# Shaping a minibinder against the penicillinase repressor

Our target is the penicillinase repressor: MRVDIPPSYPWGVYLDEGGGPYDEPPRGKGIHVRRLGELEAEIMDRLWAWQRPATVREIVDDINRGRRVAYTTVMTVADILHRKDWLRREKAGRAWLYEPVRSREEYTAGLMRDALGDSQDRPAALLRFVEVISDEDMAALDAALRATRGGQPEDPGAGPGGGGA

Our starting minibinder is: SRREELRQLLEILKENRDDPDIGLMVIIQILFALERAEEGEEEEEDEEELDEDFEEYAARLEKYFAGLSEEDKRALISSFIEYMEEYLRQ

The predicted pose of the binder on its target:
């Protein structure tokens, strides 16, 4: 098996040229790495909907009903998702079967937690969040808070640092 | 086509450039695809063998990349994206 990396990268010698090339530096976004890319989302959406393990071939065939994607591309992204602990895999014969480690709702909750954690003023961020969500989502949030307290989510004042006892 | 495959992989690399370890994994996949193209290998539908070959290839290159600093990883990823954009523009 060949290793083409030594004597240098095949595309150049710029190992020390850090300092953000002009390719749109990532600014002010602490959670970009956690968000799913397009193909990652296409893979996860299918696996979450199917609720059973699946092979890369099955995923490729379903995506290709609507657009073209190469087998190796899906294989690459499935492996990325596996390395990031979004997917677990198990051999069945000679093929890998993939399935989600976390539910879609767990993924969404993780994104929300990470976004909040990046805020310099989490109470203010939460206030803004509840101000912009829909009435339907506000009602769902309220119900969720009640359920979390075992049927008694009576945090006085509701907001962080609310009016006490 | 193989050129379309490389474009797809490059887009995945660009989407993941802010995670250096993931970016390097995608680089390894692109290098794997380039090697198969250079050898004139036809990857039709032996998906299990392809998966195994990639795992072996990746294990070798990951050892090389494991010694890089975070700054060096980011620089390599940025340099590789520029290289591939030029390669595919031809």

Every structure and binding effect we discuss comes from prediction, and none has been measured.

## The edge of helix 1 and the face of helix 3

We begin with E15R and E62Q, which together leave predicted affinity about where it starts. The binder's Arg15 only brushes the target's Arg35, Leu36 and Gly37, much as Glu15 grazes Gly37. Gln62 gives up a salt bridge to the target's Arg83, while the binder's Asp46 finds one with Arg94, perhaps in compensation. The starting design remains the incumbent.

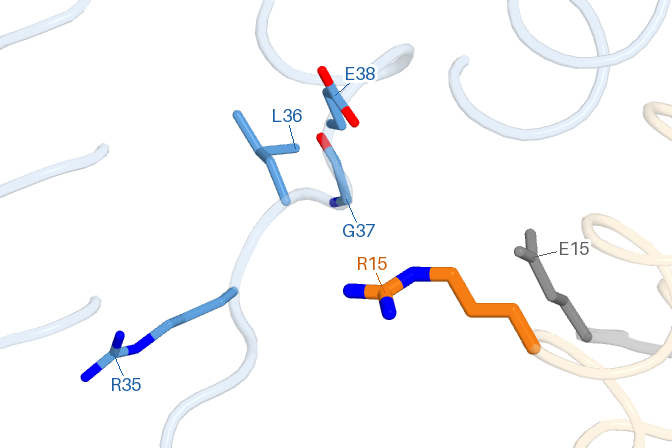
E15R beside the target's Arg35, Leu36, Gly37 and Glu38, with the old side chain gray, the new one orange and target residues blue. The close-ups each come from a single predicted structure, whose polar contacts are dashed; the text follows the consensus of the predictions, so the two can differ.

With E55I, the modelled interaction gets weaker. Glu55 hydrogen-bonds to the target's Trp96, whereas isoleucine can only rest against Trp96 and Arg89. The binder also shifts, separating its Glu47 and Glu52 from the target's Arg57 and Arg94. Nonpolar contact seems a poor exchange here, and we keep glutamate.

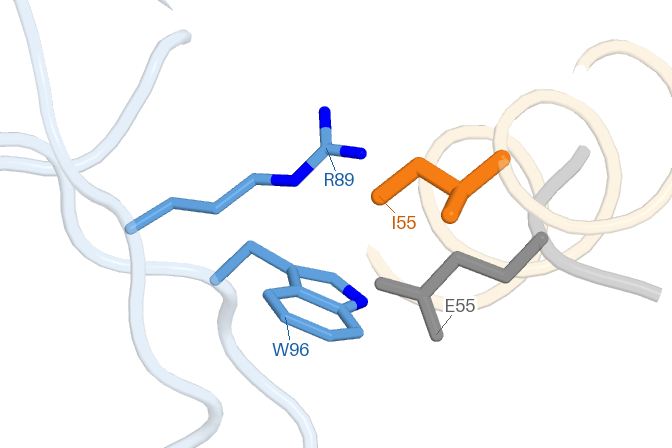
E55I with the target's Arg89 and Trp96.

Next come E48L and E62I, and computed binding goes down. Both remove salt bridges: Leu48 leaves the target's Arg94 and just grazes Thr72, while Ile62 loses Arg83. In the shifted complex, the binder's Glu47 also cedes its bridge with Arg57 to Asp46. Lost charge pairing is a plausible cause, though we cannot divide the blame. Neither mutation stays.

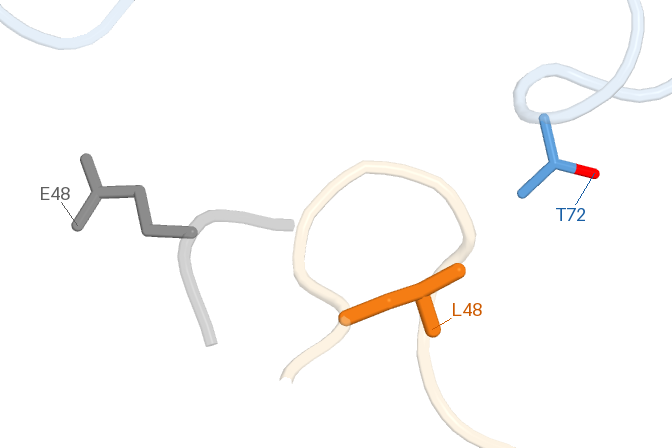
E48L near the target's Thr72, with the old binder superposed on the new pose.

E15H makes little difference to predicted binding. Histidine engages more than glutamate does, lying against the target's Arg34 and Gly37 and hydrogen-bonding to the backbone of Arg35. Those extra contacts apparently add little at this edge, so the incumbent stands.

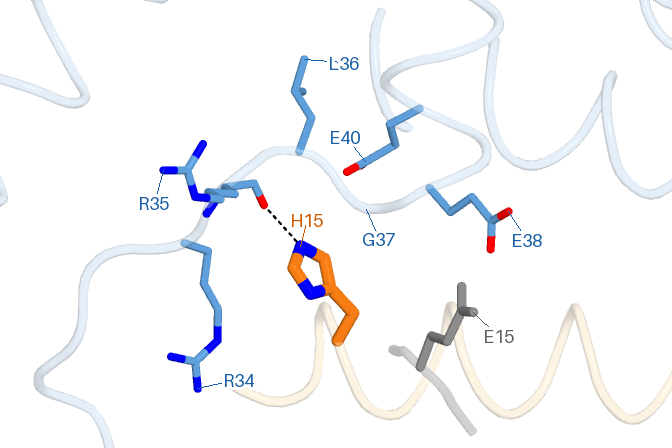
E15H beside the target's Arg34 through Glu38 and Glu40.

The candidate carrying I28L and E62R is predicted to bind more tightly. Neither new side chain holds a steady contact with the target, and Arg62 forfeits the salt bridge to Arg83. The binder does resettle, bringing its Met25 against the target's Thr76 and its Glu49 into a salt bridge with Arg94. The benefit may be indirect, and neither mutation can claim it alone. Both enter the new incumbent.

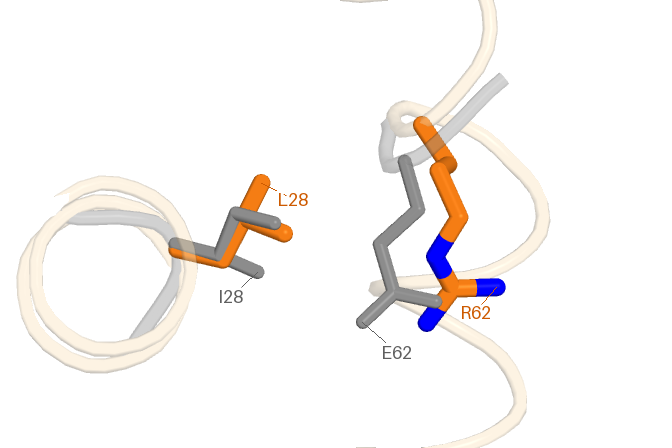
E62R and I28L, with the old binder superposed on the new pose and no target residue near enough to draw.

## Helices 1 and 2 and the side of helix 4

Pairing E5M with M25L leaves the modelled interaction essentially unchanged. The binder's Met5 still lies against the target's Ala70 and Thr72, but lacks glutamate's hydrogen bond to Thr72. Leu25, shorter than methionine, keeps the target's Asp79 and Arg83 while losing Thr76 and Ile80. The trimmed contacts seem tolerable, but we adopt neither mutation.

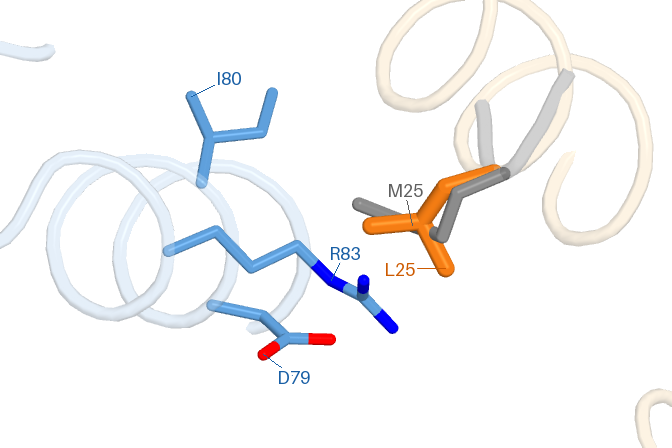
M25L with the target's Asp79, Ile80 and Arg83, the old binder superposed on the new pose.

Computed binding also holds level with N16Y. Asparagine hydrogen-bonds to the target's Lys84; tyrosine instead bonds to Glu40 and lays its ring against Ile80. The shift also puts the binder's Glu15 near the like-charged Glu40, which may offset any gain. We retain Asn16.

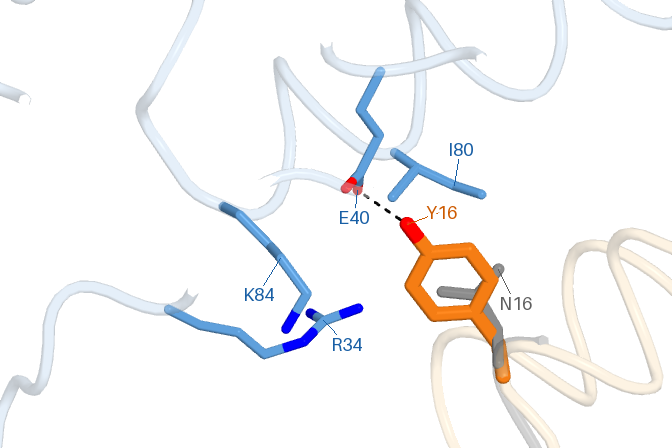
N16Y among the target's Arg34, Glu40, Ile80 and Lys84, with the old binder superposed on the new pose.

E82R, on the binder's helix 4, is expected neither to help nor to hurt. Neither side chain makes steady contact with the target, which probably explains why reversing the charge matters so little. The incumbent keeps Glu82.

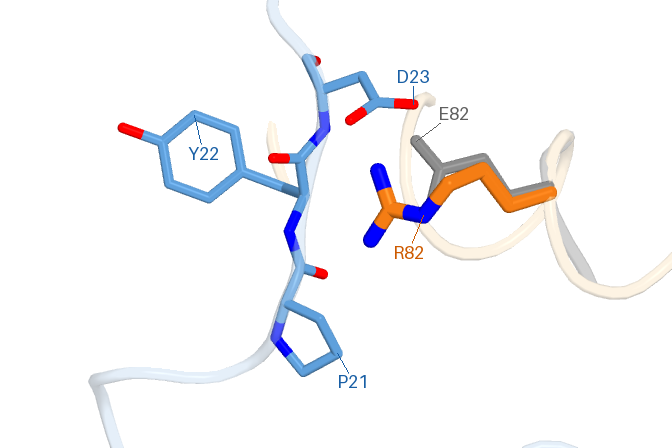
E82R near the target's Pro21, Tyr22 and Asp23, with the old binder superposed on the new pose.

## Around the target's Met75 and Thr76

With D51E, predicted affinity stays about the same. The binder's Asp51 rests on the target's Met75. The longer glutamate keeps that contact and adds hydrogen bonds to Tyr71 and the backbone of Trp96. Extra reach with the same negative charge apparently buys little, and the mutation is set aside.

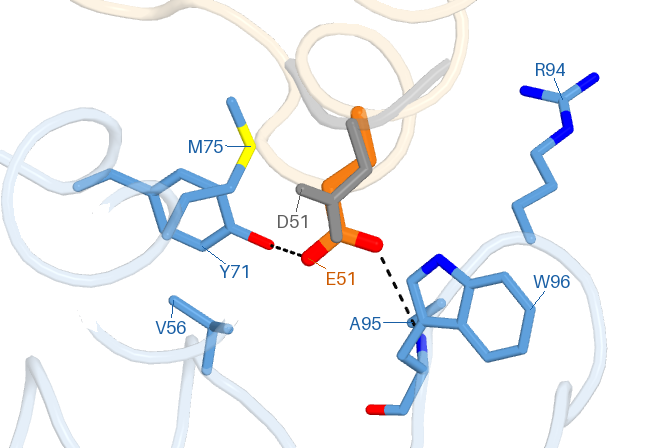
D51E among the target's Val56, Tyr71, Met75, Arg94, Ala95 and Trp96.

L9H produces no clear change in computed binding. Leucine touches the target's Thr76, while histidine spreads across Thr72, Thr73 and Thr76 and hydrogen-bonds to Thr76. A polar ring seems acceptable among these hydroxyl groups, though the binder's Glu52 loses its salt bridge to Arg94. Leu9 stays.

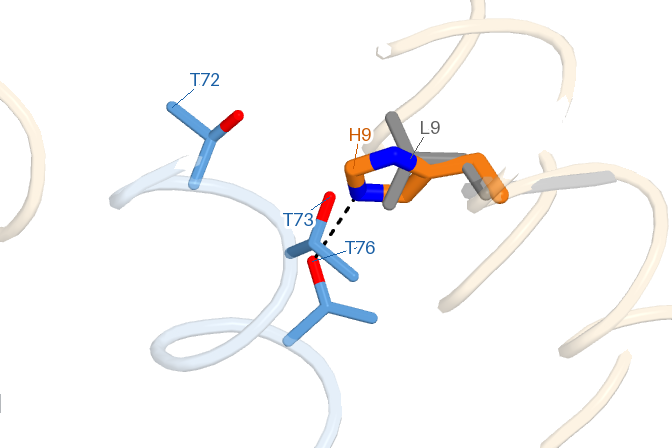
L9H against the target's Thr72, Thr73 and Thr76, with the old binder superposed on the new pose.

With D51Q, the modelled interaction gets stronger. Glutamine keeps the contact with the target's Met75, adds Trp96 and hydrogen-bonds to Asp79. Glutamate has similar reach, so the neutral amide is the likely difference: it can donate a hydrogen bond to an aspartate that would repel either acid. As the binder shifts, its Glu48 and Glu55 form salt bridges with the target's Arg94 and Arg89, while Glu52 lets go of Arg94. This candidate becomes the incumbent.

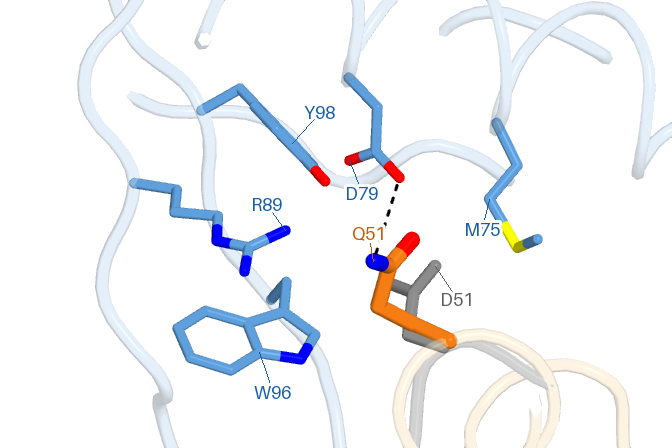
D51Q among the target's Met75, Asp79, Arg89, Trp96 and Tyr98, with the old binder superposed on the new pose.

## Helix 2 and the flanks of helices 3 and 4

Predicted affinity decreases with I22T and Q29T. The binder's Ile22 covers the target's Ile80 and Arg83, whereas the smaller, more polar threonine reaches only Ile80. Thr29 preserves glutamine's hydrogen bond to Thr76. Elsewhere, the binder's Leu9, Glu47 and Glu48 each lose a contact. Shorter side chains may support the interface less well, but their effects cannot be separated, and we drop both.

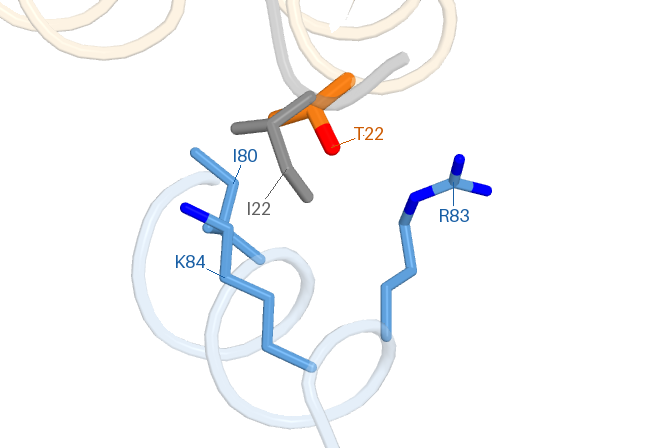
I22T beside the target's Ile80, Arg83 and Lys84.

We return to E82R, now in the Gln51 incumbent, and computed binding again hardly moves. Position 82 still has no steady partner. The binder shifts and loses the hydrogen bond from Gln51 to the target's Asp79, which cautions us against crediting that bond alone for glutamine's advantage. The incumbent is unchanged.

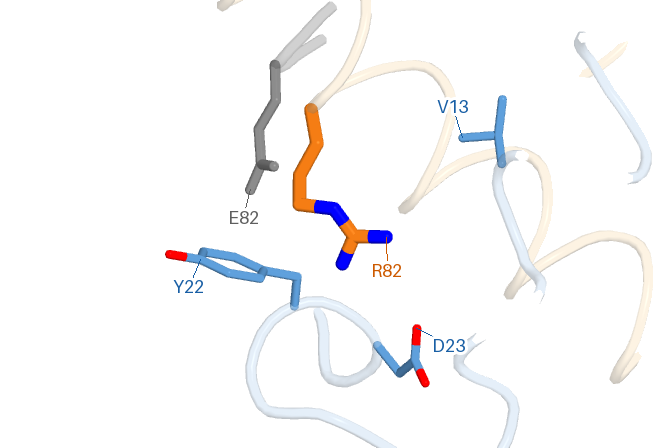
E82R near the target's Val13, Tyr22 and Asp23.

Y57V with E71L is predicted to bind far more weakly. The binder's Tyr57 only grazes the target's Val3, and Val57, Glu71 and Leu71 have no steady target contact, so local contacts do not explain the size of the drop. Replacing a large aromatic with valine, a poor helix former, might disturb the binder's own structure. In the shifted complex, its Gln8 loses contacts with the target's Val69 and Ala70, and its Glu47 loses a backbone hydrogen bond to Tyr71. We discard the pair.

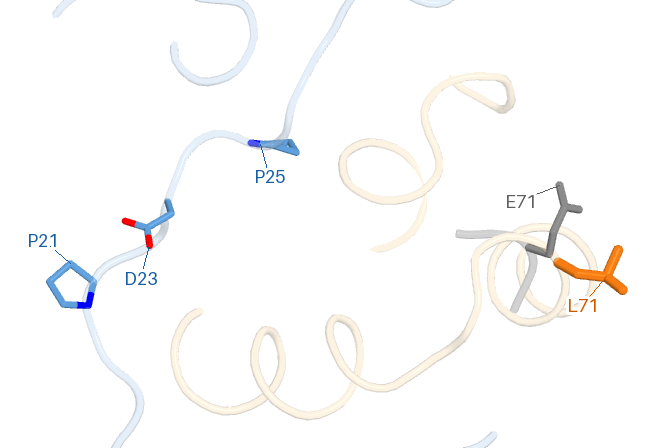
E71L near the target's Pro21, Asp23 and Pro25.

E47L is expected to hurt binding. The binder's Glu47 forms a salt bridge with the target's Arg57 and a backbone hydrogen bond to Tyr71. Leucine still touches both residues but makes neither bond, and the neighboring Glu48 loses its bridge to Arg94. This single mutation suggests that the site needs charge as well as shape, so Glu47 stays.

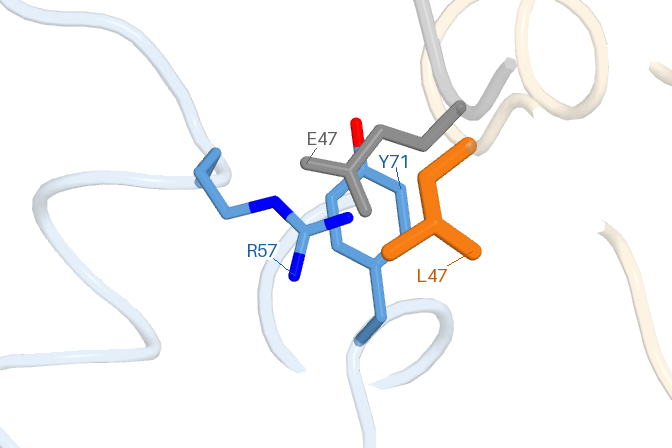
E47L with the target's Arg57 and Tyr71.

## The whole interface

The best design overall carries I28L, D51Q and E62R. It is predicted to bind far more tightly than the starting design, and its interface is modelled with confidence.

Its sequence is: SRREELRQLLEILKENRDDPDIGLMVILQILFALERAEEGEEEEEDEEELQEDFEEYAARLRKYFAGLSEEDKRALISSFIEYMEEYLRQ

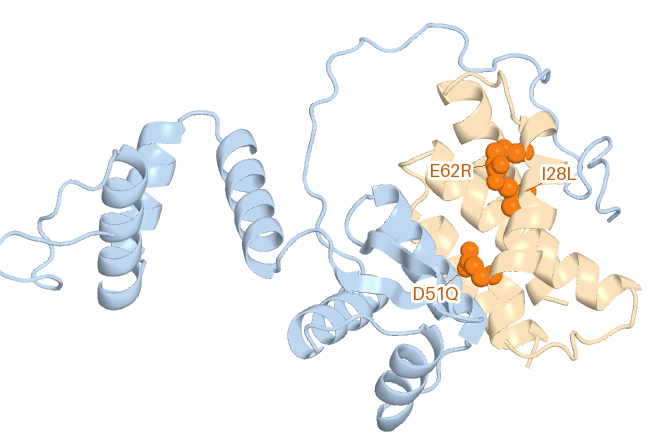
The whole final complex, with the target pale blue, the binder pale orange and the side chains that differ from the start shown as orange spheres.

What does this target want? The predictions favor an acidic stretch in and just before the binder's helix 3. Glu47 pairs with the target's Arg57; Asp46, Glu48 and Glu49 with Arg94; Glu52 with Lys91; and Glu55 with Arg89. Within that stretch, position 51 does best with neutral glutamine, beside the target's Met75, Asp79 and Trp96.

Along the target's helix, the models pair polar binder residues with polar partners: Glu5 with Thr72, Gln8 with Thr73, Gln29 with Thr76 and Asn16 with Lys84. The binder's nonpolar Ile12 covers Val77, and its Ile22 and Met25 cover Ile80 and Arg83. On helix 4, Leu76, Phe80 and Tyr83 gather around the target's Trp11, although no candidate tests them.

The predictions argue against nonpolar replacements for the binder's Glu47 or Glu55, and against the pairs E48L with E62I, I22T with Q29T, and especially Y57V with E71L. Positions 15 and 82 look tolerant, and the salt bridge from position 62 looks dispensable. Extra contacts alone often leave computed binding unchanged, while every candidate predicted to bind more weakly disturbs a contact of Glu47. The predictions therefore favor keeping that region intact, even when mutating far from it.